# Side-chain substitutions in a minibinder against a DUF1540 protein

The target was a DUF1540 domain-containing protein from Fusobacteriaceae.

Target sequence: MKMSQVLDCDAVNCIYNKDKKCHTLAVNIGDKEPLCDTFMTGASKGGFDDVIGGVGSCKVSECSFNKSYECMSTGVHMSIVGDHVDCKTYHKK

Starting minibinder: MKAKVFLYDKDFELISSELKNVEIDVTKEDLLNIKPFDDEYKEITLKVGDLEFKVNASKLQKSVDEDGVSIAFYYEKDGIYSANFIFEEN

The predicted pose of the binder on its target:
Amino acid sequence: MKMSQVLDCDAVNCIYNKDKKCHTLAVNIGDKEPLCDTFMTGASKGGFDDVIGGVGSCKVSECSFNKSYECMSTGVHMSIVGDHVDCKTYHKK
Amino acid sequence: MKAKVFLYDKDFELISSELKNVEIDVTKEDLLNIKPFDDEYKEITLKVGDLEFKVNASKLQKSVDEDGVSIAFYYEKDGIYSANFIFEEN
Repeated sequence: MKMSQVLDCDAVNCIYNKDKKCHTLAVNIGDKEPLCDTFMTGASKGGFDDVIGGVGSCKVSECSFNKSYECMSTGVHMSIVGDHVDCKTYHKK
Repeated sequence: MKAKVFLYDKDFELISSELKNVEIDVTKEDLLNIKPFDDEYKEITLKVGDLEFKVNASKLQKSVDEDGVSIAFYYEKDGIYSANFIFEEN
């Protein structure tokens, strides 16, 4: 099963964000909004320049794309909301 | 320390995802305090079954929520490209 990729993310203040792409290996999505638990701000950029990350795990069992904490979507869109980043591909069952 | 261990090949295909006992040479508090991609030269050793991962703290990705911490890093050995370790609170 191939990891569902982060197609874009507008959280340009995230240390992993370069040109609205997520340069992680895998992000972890938490329960609430749903939240990107990998989001981090800082003085300098990090991440993996040659990699576009995907959803490594997702705790949101009520999402129709969630199967055993894996995302089954063809890709996800992430967006900053206030001081956190949310998965906008979420679809309640 | 227990963690759900995700291993991926170079095409980001899932090799395995299992809850495992992980031997690690730092505490959970140490993991929470590590600043990803900092210049700090600290090697972390993780042992899971017969696998051993040696990773520099400055080259790992970290996620934190109210339930705990996870780390992800390159491995590039034995058909494994990357790993994501999601440590349990308990």

Every structure and effect on binding below was computed rather than measured.

1. The first mutant was Y8W+N84Q. Binder Y8, in strand 1, lay against target M3, while N84, in strand 7, hydrogen-bonded to target N28. The modelled interface improved, and this became the baseline. Q84 kept the bond, and W8 reached target A26 and G56 as well as M3. The larger ring may have covered more surface, although neither substitution was tested alone.

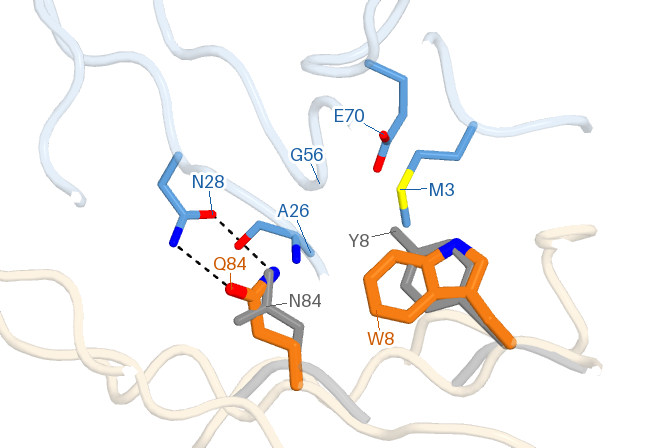
Y8W+N84Q near target M3, A26, N28 and G56, with old side chains gray, new ones orange and target residues blue. In every panel, a dashed line is a polar contact in that particular model; the text counts only contacts that most of the models share.

2. L14F+F37L altered two loop residues: L14 shared a backbone hydrogen bond with target M1, and F37 rested on target Y16, G46, G47 and F48. The pair was predicted to diminish binding greatly. F14 added packing against M1, but L37 reached only target K45 and G46. Leucine probably replaced a flat ring poorly on this aromatic, glycine-rich patch.

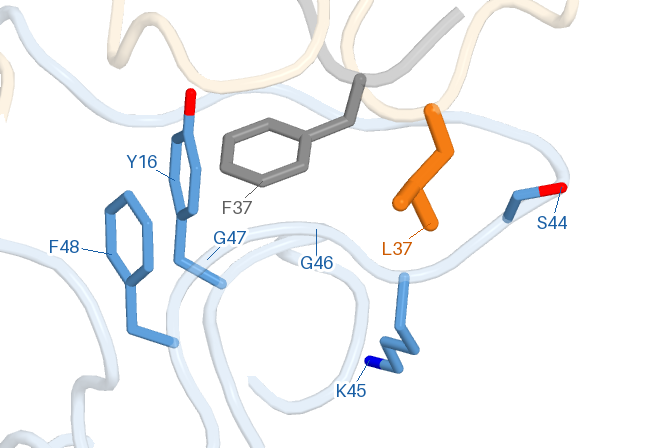
F37L beside target Y16 and K45 to F48.

3. In F12G+V69K+Q84N, the loop residue F12 had touched target M3 and V51, V69 had no lasting contact, and Q84 had bonded to target N28. The mutant was far inferior by the score. N84 retained its bond and K69 found no partner. G12 kept a backbone bond to M3 but lost the hydrophobic packing, a plausible cost of removing the ring.

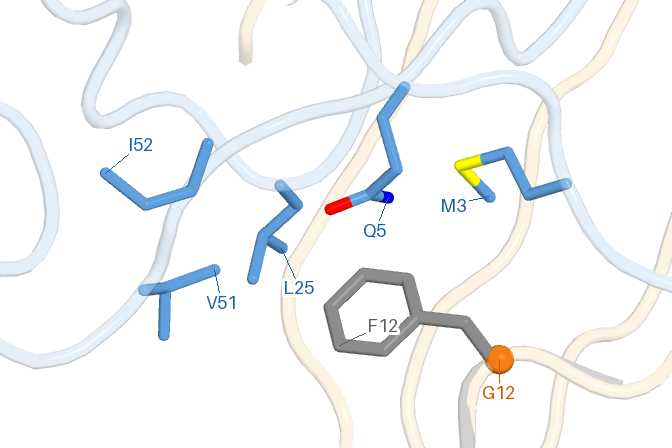
F12G with target M3, L25 and V51.

4. F6N+F37E+D67Q replaced F6, which grazed target G56 and E70, the F37 ring on the target's Y16/F48 patch, and D67, which formed a salt bridge with target K59. The modelled interface deteriorated. N6 hydrogen-bonded to both neighbours and Q67 to K59, but E37 had no stable contact, and binder P36 left target M40. A carboxylate seemed ill suited to the largely nonpolar patch.

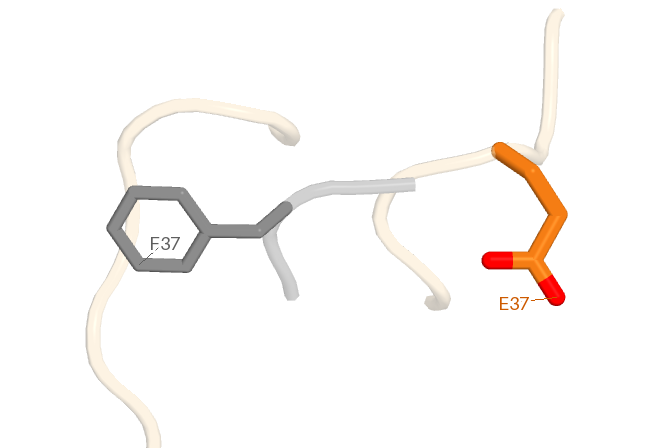
F37E, with the old binder laid onto the new pose.

5. F6N+Y81V+I86T changed three strand residues with only glancing contacts: F6 with target G56 and E70, Y81 with target L25 and V51, and I86 with target N28 and S57. The result was inferior by the score. N6 just brushed G56, T86 just brushed N28, and V81 lost contact. Binder S63 also lost its bond to N28, so the smaller side chains may have unsettled the sheet's fit.

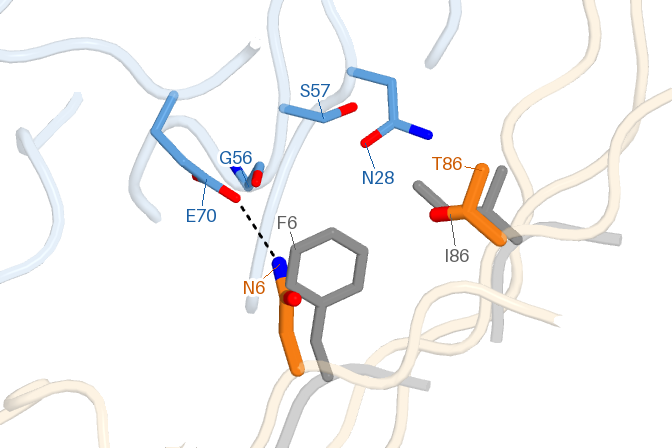
F6N+I86T near target N28, G56, S57 and E70.

6. Next came F12Y+E13D+Q61L. F12 had covered target M3 and V51, and E13 had bonded to the backbone of target M1 and K2. Q61, in strand 5, had nestled among target Y16, T24, T38 and F48, bonding to the backbone of target L25 and A26. Predicted binding diminished sharply, and the binder could not be placed reliably. No contacts were therefore available to explain the loss.

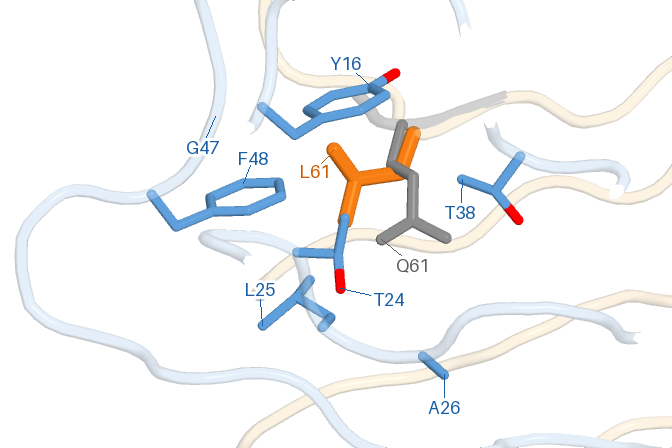
Q61L laid onto the earlier design's pose, among target Y16, T24, T38 and F48.

7. L14K+Q61R+V64S altered the glutamine beside target Y16 and T24, along with L14 and V64, whose backbones bonded to target M1 and D37 respectively. This mutant scored as far inferior and yielded no trustworthy pose. Arginine may have been too long for the site, but its effect could not be separated from the others.

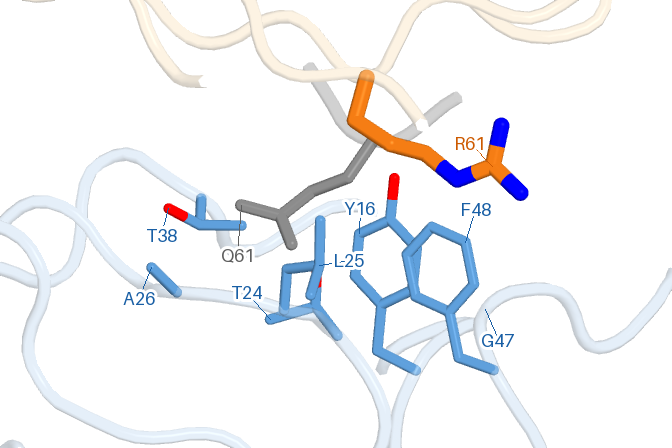
Q61R with target Y16, T24, L25 and A26.

8. In D65E+A72M, D65 of strand 5 had paired with target K59 while lying near the like-charged target D37, and A72 of strand 6 had touched target L25. The substitutions were predicted to diminish binding. Both kept their contacts, with E65 adding packing on K59 and M72 on target A26. However, binder D11 and E13 lost hydrogen bonds to the target's N-terminus, suggesting that the extra bulk shifted the binder.

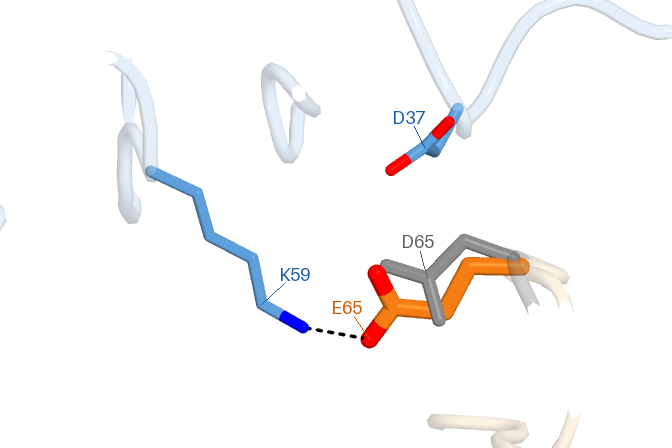
D65E beside target D37 and K59.

9. K59F+Q61L+S63Y involved the binder's own K59, which skimmed target F48, and Q61, next to target Y16 and T24. S63 had hydrogen-bonded to target N28 and T38 and leaned on target D37. The modelled interface deteriorated severely, leaving no dependable pose. Tyrosine might have crowded a polar site sized for serine, though Q61L had also appeared in mutant 6.

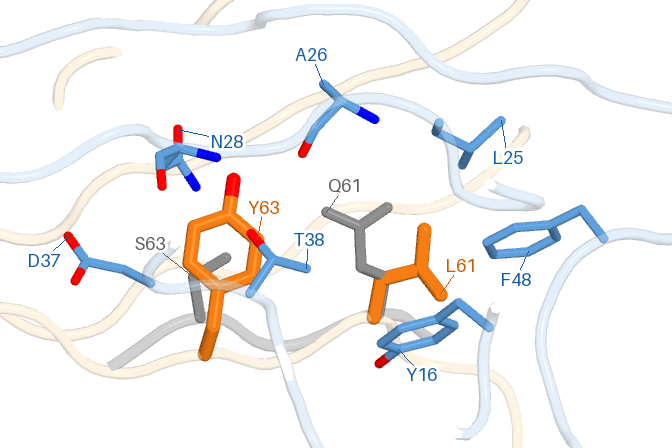
Q61L+S63Y laid onto the earlier design's pose, near target Y16, N28, D37 and T38.

10. A57L+Q61R+Q84N combined a loop position lacking steady contact, the glutamine bonded to target L25 and A26, and the one bonded to target N28. It was far inferior by the score. L57 stayed out of contact and N84 kept its bond, but R61 touched only target Y16 and F48. Binder F37 lost F48, and binder V64 lost its backbone bond to target D37, as though arginine had displaced its neighbours.

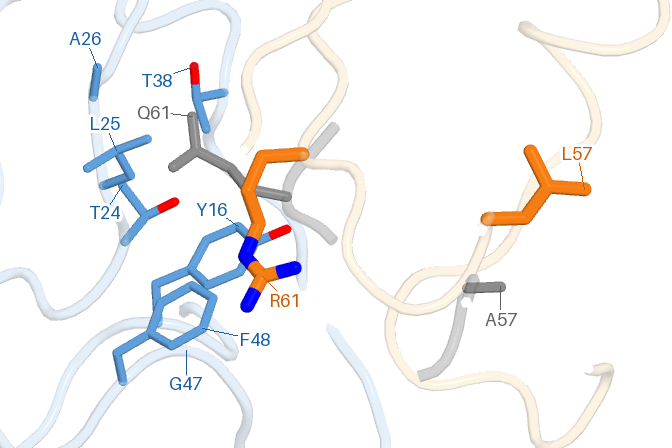
A57L+Q61R with target Y16, T24, T38 and F48.

11. In V64Y+D65Y+Y81D, V64 had bonded to the backbone of target D37, D65 had paired with target K59, and Y81 had lightly touched target L25 and V51. The combination was predicted to diminish binding heavily, and its placement was uncertain. Losing the salt bridge and putting adjacent large rings on strand 5 were possible causes.

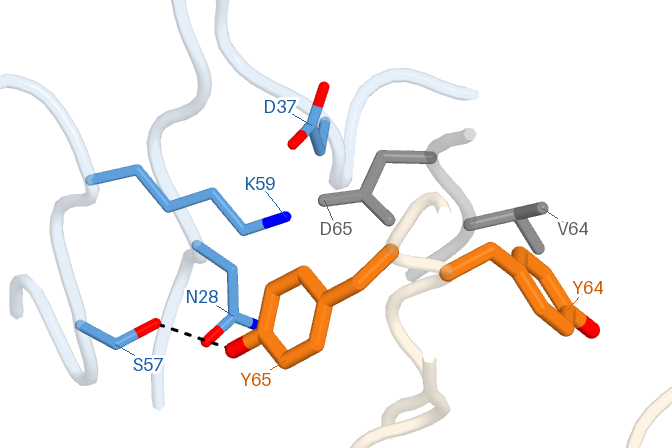
V64Y+D65Y near target N28, D37 and K59.

12. Q61P+D65K+D67G replaced the glutamine bonded to target L25 and A26 and two aspartates paired with target K59. The modelled interface deteriorated greatly, and no reliable arrangement emerged. Proline could have distorted strand 5, while exchanging two acids for lysine and glycine probably turned attraction to K59 into repulsion.

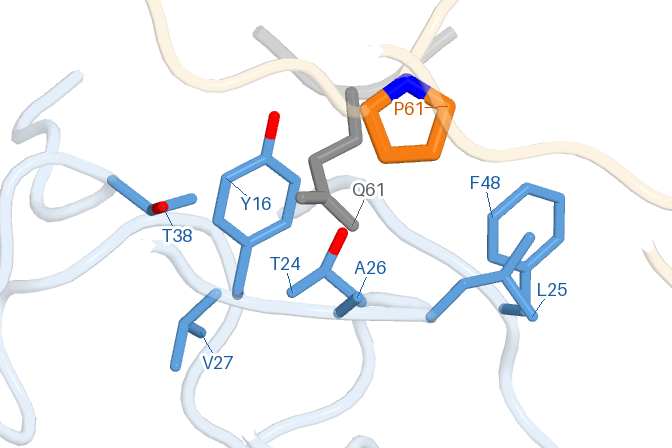
Q61P among target Y16, T24, L25 and A26.

13. Q61R+I71F changed the residue against target Y16, T24, T38 and F48, plus a strand 6 residue without a steady target partner. The mutant proved far inferior by the score, with no credible pose. This again fitted a poor tolerance for arginine at 61, although F71 might have disturbed the binder's fold.

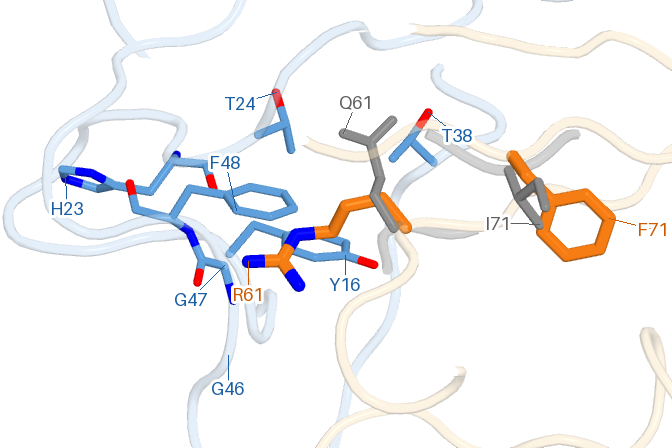
Q61R+I71F laid onto the earlier design's pose, near target Y16, T24 and F48.

14. In Q61V+Y74K+Q84N, Q61 had occupied the site by target Y16 and T24, Y74 of strand 6 had covered target L25, F48 and V51, and Q84 had bonded to target N28. The mutant was predicted to boost binding and became the baseline. V61 packed against Y16 and T24 without glutamine's hydrogen bonds, showing that these were dispensable here. K74 kept L25 and F48 and added a salt bridge to target D50, while the restored N84 held N28. Compact, strand-favouring valine and a lysine offering both packing and charge may each have helped.

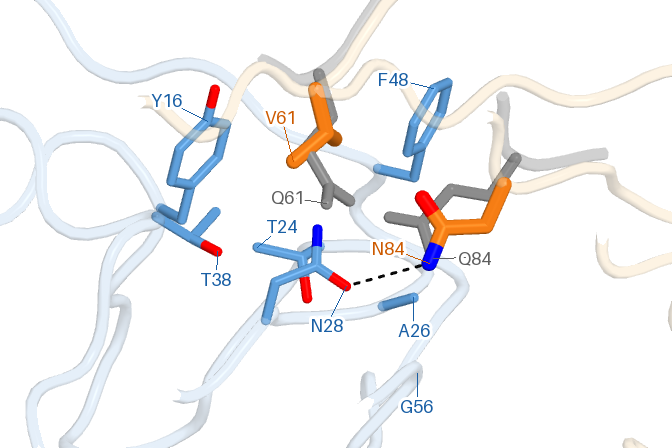
Q61V+Q84N with target Y16, T24, A26 and N28.

15. F12G+F37E+V61S removed the rings lying on target M3 and V51 and on the target's Y16/F48 patch, together with the valine against target Y16 and T24. The modelled interface deteriorated markedly. S61 preserved valine's contacts, but G12 kept only its backbone bond and E37 scarcely reached target S44. The missing rings were the likelier explanation.

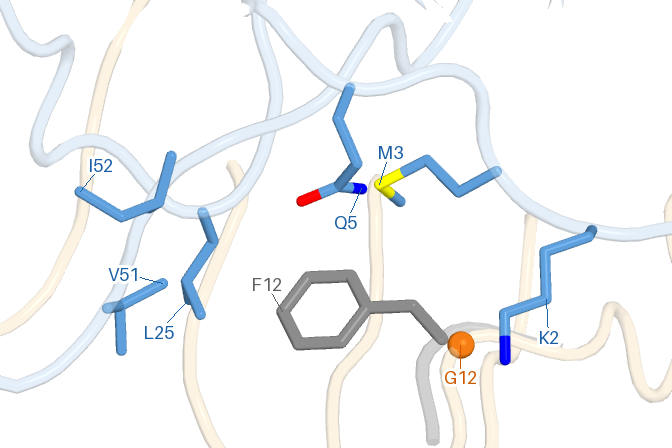
F12G beside target M3, L25 and V51.

16. D11Y+E13N concerned two loop residues at target K2: D11 bonded to it through the backbone, and E13 lay against it. Predicted binding was essentially unchanged, and the baseline was retained. Y11 kept the bond, while N13 only brushed target M1 and K2. Neither side chain appeared to contribute much.

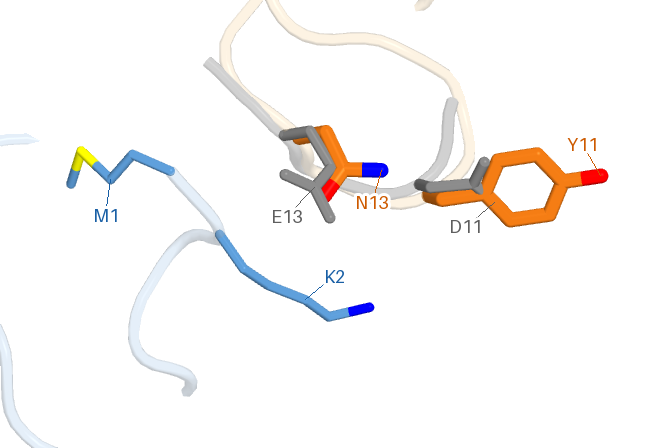
D11Y+E13N next to target M1 and K2.

17. In W8H+D11H+N84D, W8 had rested on target M1 and M3, D11 had bonded to target K2, and N84 to target N28. The mutant was far inferior by the score and could not be positioned with confidence. Since position 11 had tolerated tyrosine, suspicion fell on the smaller, more polar ring at 8 or the loss of the amide at 84.

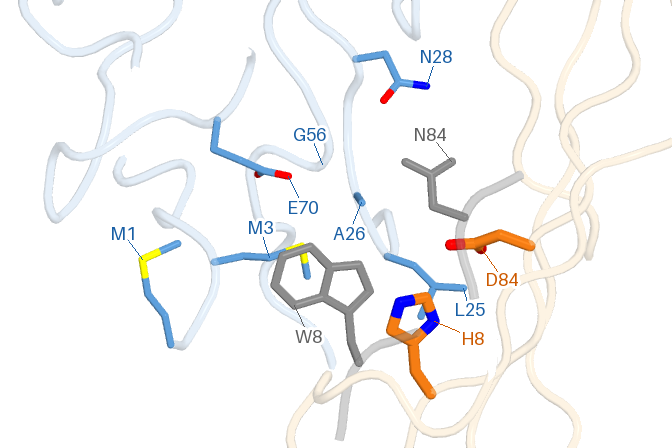
W8H+N84D near target M1, M3, A26 and N28.

18. L14K+V61R+D67G replaced L14 on target M1, V61 on target Y16 and T24, and D67 opposite target K59. It was predicted to diminish binding substantially. K14 gained a salt bridge to target E70, but G67 made no lasting contact. R61 exchanged T24 for target F48, while binder F37 lost target G47 and F48. As in mutant 10, arginine seemed to compete with that ring.

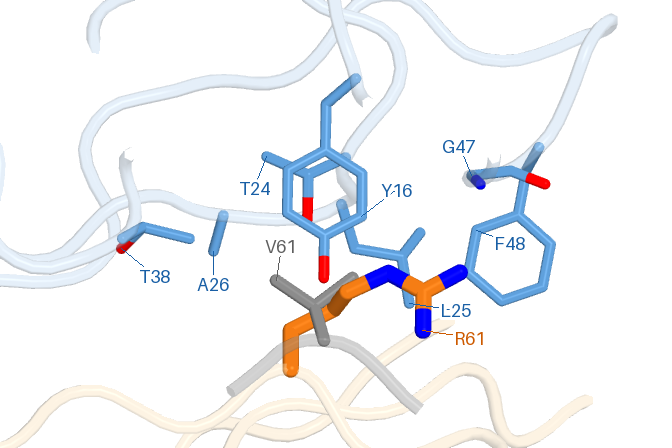
V61R among target Y16, T24, G47 and F48.

19. In F6E+E13N+L19D, F6 had by now been touching target S57 and E70, E13 had lain against target K2, and L19 of strand 2 had no steady contact. The mutant was superior by the score and was kept. E6 packed against target G56, close to the like-charged E70; N13 made only faint contact and D19 no steady one. Elsewhere, binder K4 gained a hydrogen bond to S57, and binder L14 and S17 engaged E70. The benefit may thus have been indirect, since the substituted residues' own contacts did not explain it.

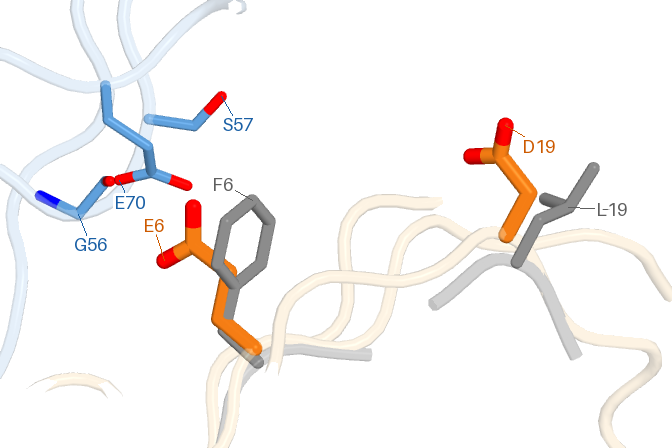
F6E+L19D with target G56, S57 and E70.

Mutant 19 was the best design overall, carrying F6E+Y8W+E13N+L19D+Q61V+Y74K relative to the start. It was far superior to the starting design by the score, and its interface was predicted with confidence.

Final sequence: MKAKVELWDKDFNLISSEDKNVEIDVTKEDLLNIKPFDDEYKEITLKVGDLEFKVNASKLVKSVDEDGVSIAFKYEKDGIYSANFIFEEN

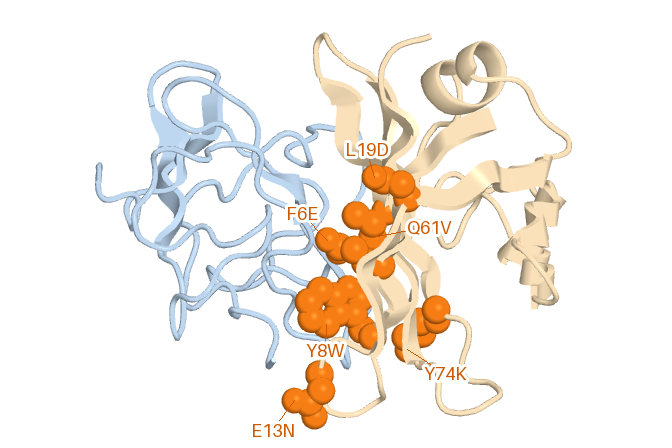
The final complex, with the target pale blue, the binder pale orange and side chains that differ from the start shown as orange spheres.

Because substitutions always came in groups, the preferences at single positions remained inferences. The predictions favoured large aromatic side chains on the binder: W8 and F12 against target M3, and F37 on target Y16, G46, G47 and F48. They favoured a compact valine at binder position 61, beside target Y16 and T24, together with lysine at 74, which lay across target L25 and F48 and paired with target D50. The best design also kept small polar S63 and N84 at target N28, acidic D65 and D67 at target K59, and backbone bonds from binder positions 12, 14 and 64 to target M3, M1 and D37. The predictions disfavoured combinations that removed or shrank the rings at 8, 12 or 37, put arginine, leucine or proline at 61, added bulk at 63 to 65, or took away the acids facing target K59.